# Design review: a minibinder for a SAM-dependent methyltransferase

Target, a SAM-dependent methyltransferase from Pseudomonadota: MTDHWQTVYATKSEQDVSWFQDTPTISLELIAVLGLAPEAAIIDVGGGASRLVDHLFDRGHRDLTVLDLSEAALTATRKRLGERAATVDWIVADITEWQPKRSYALWHDRAAFHFLTADSGRLSYRERLTRAVAPGGYAIIGTFASDGPERCSGLPVMRYDTDGLQREFGSEFEMIDSRREIHATPWGAEQRFQFATFRRGH

Starting binder, 86 residues: QIKRHKLDVGNVRLNIALVGIDEDGKRVYALEFALRDNPDDDKYWPFLQFGLPVDPNADELDVDTSGFSDEMRELLKQFLAWVKKQ

The site centers on the target's W187, which the binder's sheet surrounds with R4, N15, A30, E32 and Q49. Target W19, F20 and P186 add nonpolar surface, while E150 and R151 form a charged patch. Binder P46 and G51 make backbone hydrogen bonds with target G154 and D16.

All structures and binding effects here are computed, not measured. Replacement positions always refer to the binder.

## The sheet around target W187

The first variant combines D to S at position 22 with E to Q at position 32, whose original side chains rest on target W19 and W187, respectively. The pair is predicted to be strongly unfavorable for binding, and no reliable bound arrangement emerges. Shortening position 22 or removing the negative charges could be responsible.

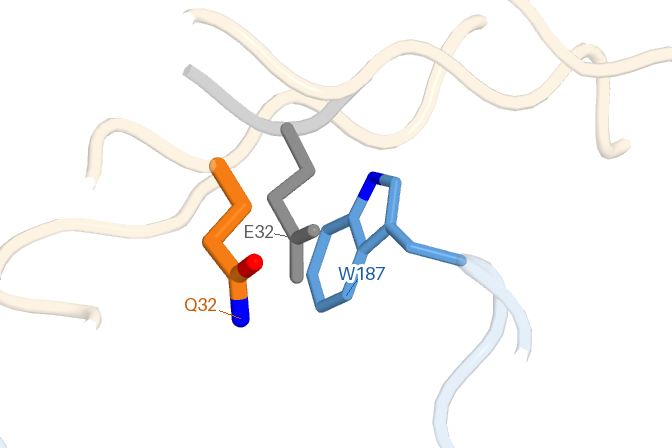
E to Q at position 32 beside target W187, with the old side chain gray, the new one orange and the target blue. Each close-up shows one of several predicted models, with close polar atoms joined by dashes; the description keeps to bonds found in a majority of the models.

Next come R to K at position 4 and A to S at position 30. Binder R4 lies against target W187 and hydrogen-bonds to the P186 backbone, while binder A30 nestles among target F20, P186 and W187. Predicted binding falls steeply, and the binder's placement becomes uncertain. Lysine lacks arginine's flat, hydrogen-bonding tip, and serine's hydroxyl may suit the nonpolar pocket poorly.

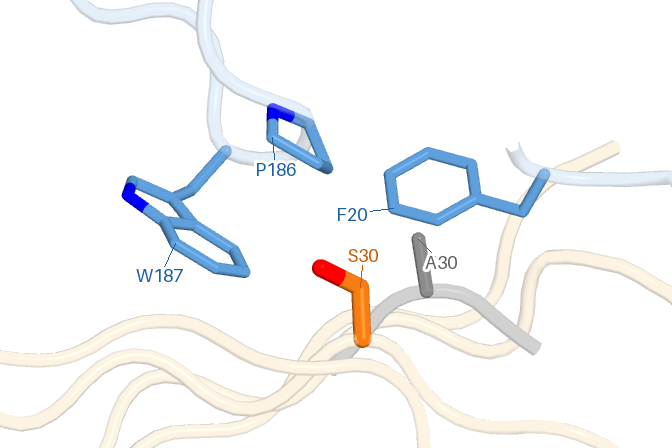
A to S at position 30, with target F20, P186 and W187.

Another variant makes V to K at position 9, E to Q at 32, D to E at 37 and Q to E at 49. Binder V9 has no lasting contact, E32 meets target W187, D37 forms a salt bridge with target R151, and Q49 lies on target F20 and W187. The modelled bond with the target is much weaker than in the running best. With no dependable structure, the loss cannot be assigned to any one replacement.

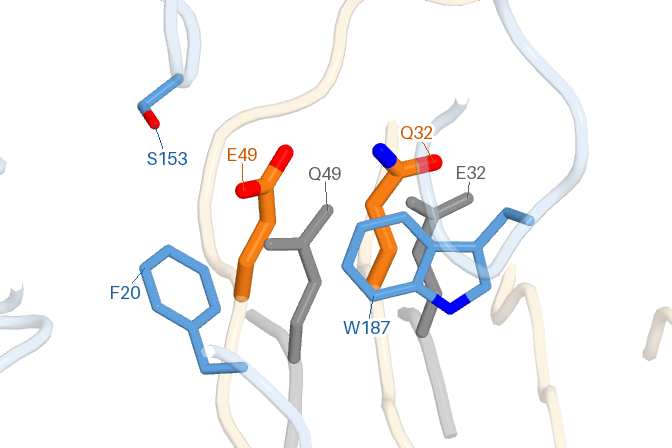
Q to E at position 49 and E to Q at 32, with target F20, S153 and W187.

In the fourth strand, F to E at position 47 accompanies Q to H at position 49. Binder F47 grazes target S153 and G154, and Q49 covers target F20 and W187. The predicted hold is far looser, with no settled binding mode. The strand may miss its hydrophobic phenylalanine, or histidine may fit awkwardly against the target's rings.

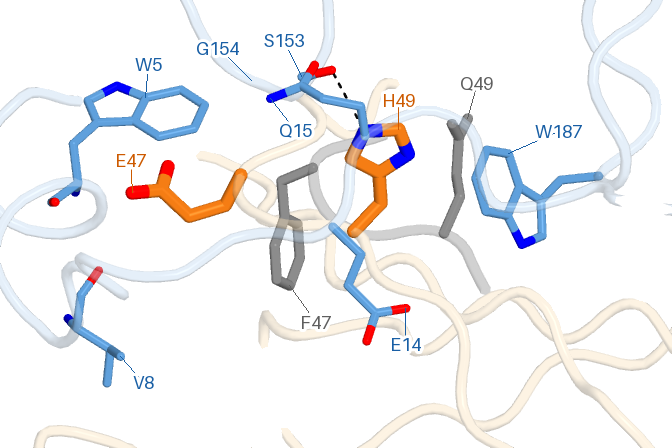
Q to H at position 49 and F to E at 47, with target residues including W5, S153, G154 and W187.

I to V at position 16 is paired with D to S at position 41. Binder I16, in the second strand, only brushes target W187, and loop residue D41 has no regular target partner. The model suggests much lower affinity and cannot place the binder reliably. These sparse contacts do not explain the loss.

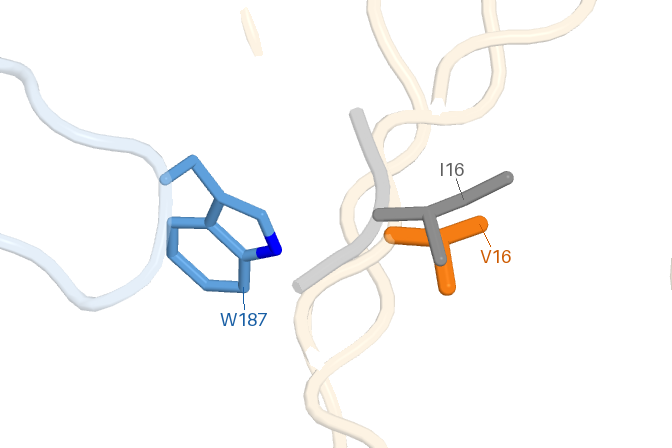
I to V at position 16, with target W187.

## The target's N-terminal segment and the neighboring sheet

I to V at position 16 returns, now with F to M at position 47. The old residues lightly touch target W187 and target S153 and G154, respectively. The combination is predicted to be roughly neutral, so the starting design remains the running best. The binder shifts: V16 still brushes target W187, M47 meets target W5 and G154, V12 reaches target W5, and F68 reaches target V8 and K12. New contacts evidently need not improve a design. The result also casts suspicion on serine 41 in the previous variant, unless methionine is compensating for the valine here.

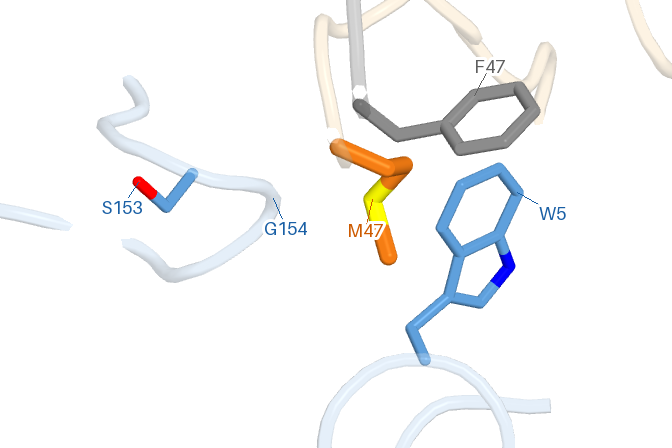
F to M at position 47, with target W5, S153 and G154.

The next variant carries L to F at position 31, in the third strand, and V to N at position 63, in a loop. Binder L31 skims target W187, and V63 skims target Q15. Predicted binding rises, and both replacements enter the running best. Their own contacts stay marginal, but binder P53 now rests on target W19. The benefit may be indirect, perhaps through better internal packing or a loop better suited to water.

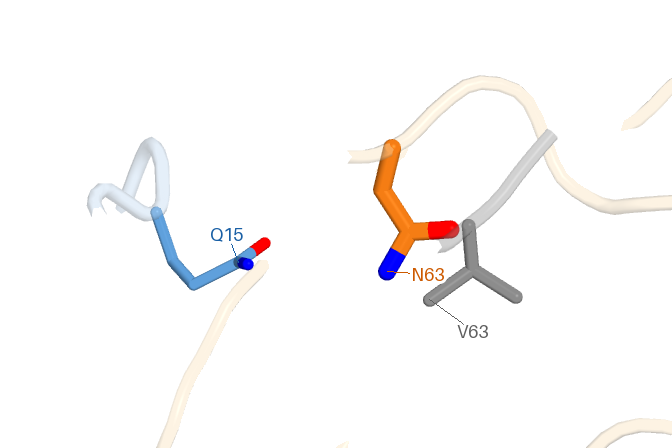
V to N at position 63, with target Q15.

On this background, I to Q at position 16 joins Q to R at position 49. Binder I16 sits at the fringe of target W187, while Q49 lies against that ring and target F20. The computed bond is much weaker than in the running best, and the complex is poorly defined. A polar residue at 16 may unsettle the fold, and arginine may be too long or unfavorably charged for position 49.

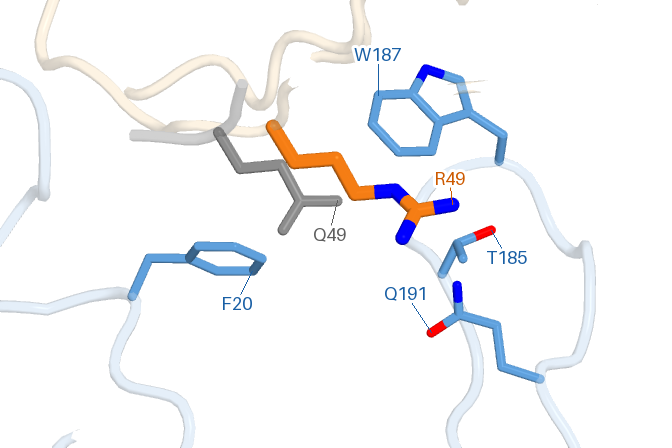
Q to R at position 49, with target F20, T185, W187 and Q191.

I to N at position 16 and F to E at position 31 replace two strand residues that hardly reach target W187. The expected hold is far looser, without a trustworthy bound structure. Since little direct contact is at stake, these hydrophobic side chains probably support the binder's own core.

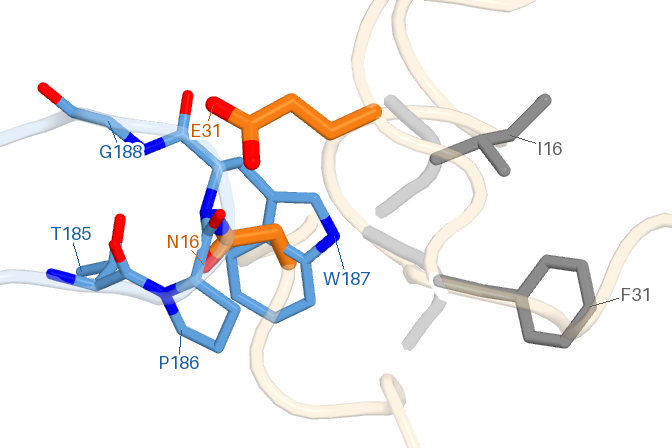
F to E at position 31 and I to N at 16, overlaid on the earlier design's pose beside target T185 to G188.

E to Q at position 32 now comes with A to E at position 81. Binder E32 leans on target W187, whereas A81, in the helix, makes no consistent target contact. The model puts affinity far lower and leaves the orientation unresolved. Glutamine 32 recurs in poorly faring variants, suggesting that the charge matters, although it is never tested alone.

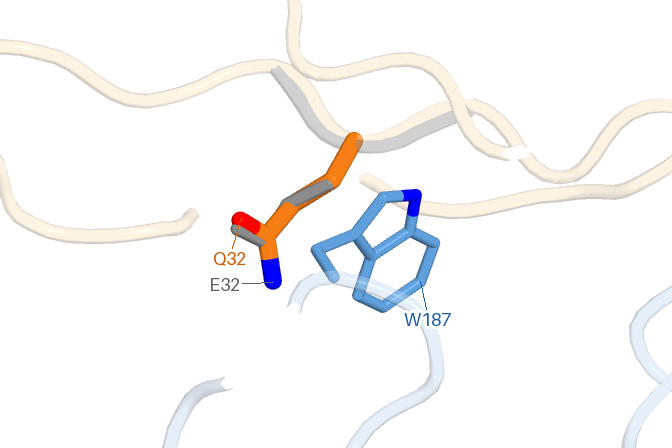
E to Q at position 32, overlaid on the earlier design's pose beside target W187.

A broader variant makes A to G at position 17, F to W at 31, L to E at 52 and P to S at 53. Binder A17 and P53 rest on target P186 and W19, respectively, while binder F31 and L52 graze target W187 and W19. The set is predicted to be highly unfavorable, yielding no clear complex. Lost nonpolar contact, a more flexible strand or crowding by tryptophan could each contribute.

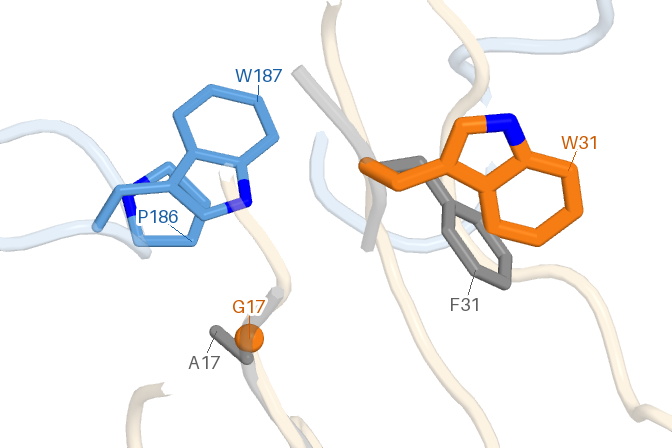
A to G at position 17 and F to W at 31, overlaid on the earlier design's pose beside target P186 and W187.

## The charged rim and the target's first helix

The following variant combines N to A at position 38, W to Y at 45, Q to E at 49 and D to N at 64. Binder N38 has no stable target contact, W45 lies on target E150 and R151, Q49 covers target F20 and W187, and the D64 backbone hydrogen-bonds to target Q15. Predicted binding moves upward, and all four are carried forward.

Binder E49 keeps the aromatic contacts and adds a salt bridge to target K12. Binder N64 keeps the backbone bond and adds a hydrogen bond to target E14, which aspartate may have repelled. Binder Y45 retains its predecessor's partners, A38 stays uninvolved, and K43 gains a salt bridge to target E150. Better charge matching is a plausible cause, though no replacement is isolated, and E49 also appeared in an earlier losing combination.

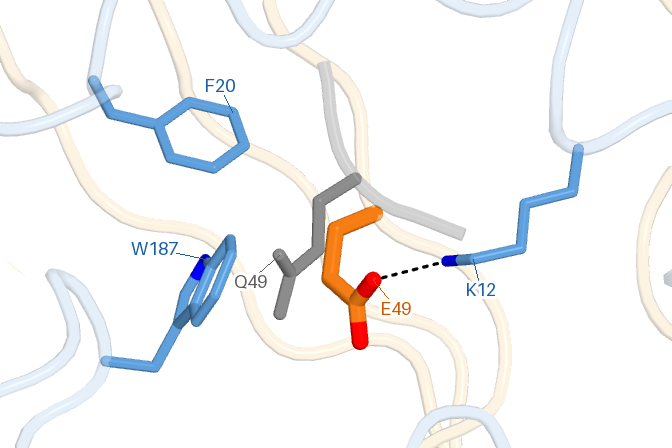
Q to E at position 49, with target K12, F20 and W187.

V to I at position 12 is coupled with D to K at position 37. Binder V12 just reaches target H4, and D37 pairs with target R151. The modelled bond is much weaker than in the running best, with no convincing placement. Turning a salt bridge into repulsion between positive charges is the likelier cause.

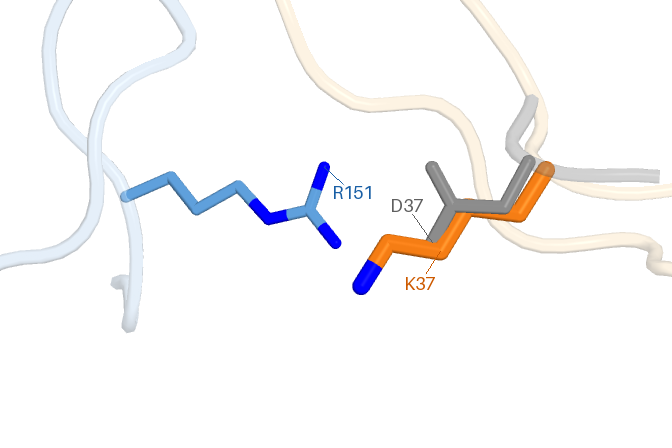
D to K at position 37, overlaid on the earlier design's pose beside target R151.

A to V at position 30 comes with F to R at position 47. Binder A30 fits among target F20, P186 and W187, and F47 by now lies on target W5 and V8. The predicted grip is far looser and the geometry uncertain. Valine may overfill the pocket, while arginine would bring charge to a nonpolar helix face.

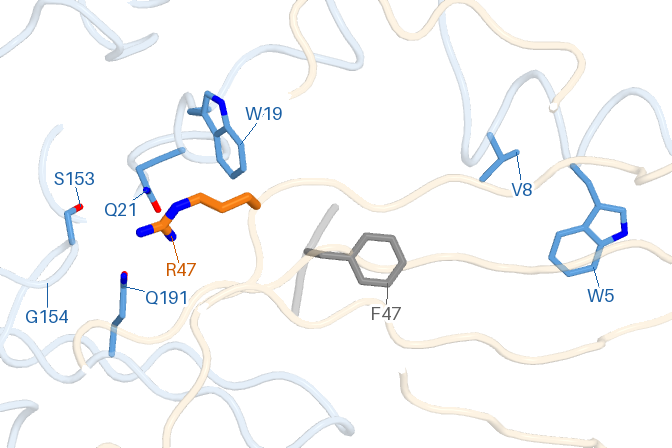
F to R at position 47, with target residues including W5, V8, S153 and G154.

Another variant makes L to E at position 35, Y to E at 45, E to Q at 49 and N to V at 63. Binder L35 contacts target H4 and W5, Y45 contacts target E150 and R151, E49 engages target K12, F20 and W187, and N63 brushes target Q15. The model suggests far lower affinity and offers no firm arrangement. Likely costs include the salt bridge to target K12 and the packing at positions 35 and 45.

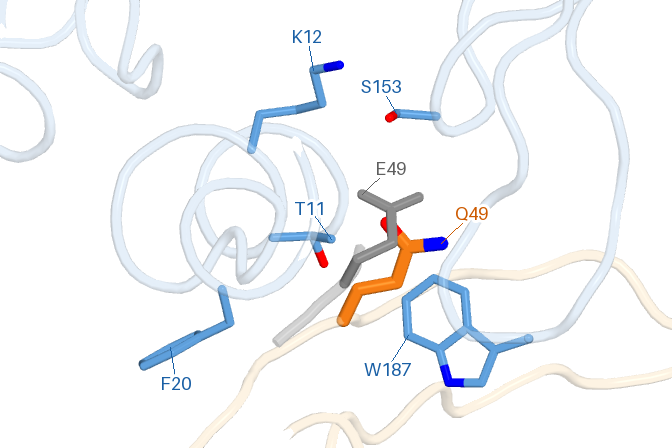
E to Q at position 49, with target T11, K12, F20, S153 and W187.

## The interface as a whole

The best design overall carries L to F at position 31, N to A at 38, W to Y at 45, Q to E at 49, V to N at 63 and D to N at 64. It is predicted to bind far better than the start, with a confidently modelled interface.

Final binder: QIKRHKLDVGNVRLNIALVGIDEDGKRVYAFEFALRDAPDDDKYYPFLEFGLPVDPNADELDNNTSGFSDEMRELLKQFLAWVKKQ

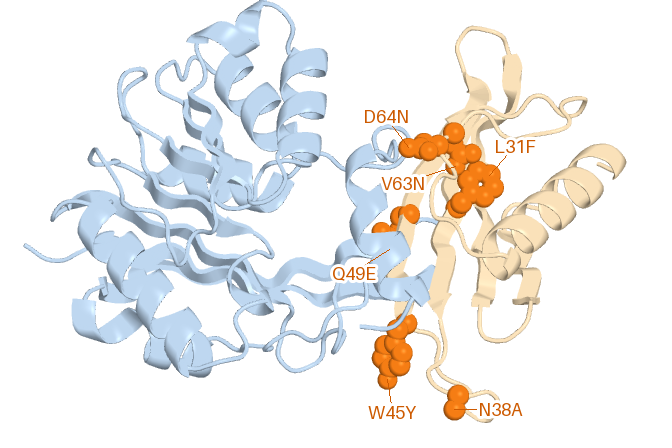
The final complex, with the target pale blue, the binder pale orange and side chains that differ from the start as orange spheres.

The predictions favor a sheet fitted closely around target P186 and W187, using binder R4, N15 and E32, with small alanines at 17 and 30. Elsewhere they favor hydrophobic residues at 35 and 47 against the target's first helix, an aromatic residue at 45, and binder D22, V28 and P53 against target W19. At the rim, the preferred design pairs binder D37 with target R151, K43 with target E150, E49 with target K12 and N64 with target E14.

Because the replacements come in groups, the cautions are inferences. The predictions argue against polar residues at 16 and 31, extra bulk at 30, loss of the charge at 32, positive charge at 37 or 49, and either charge at 47.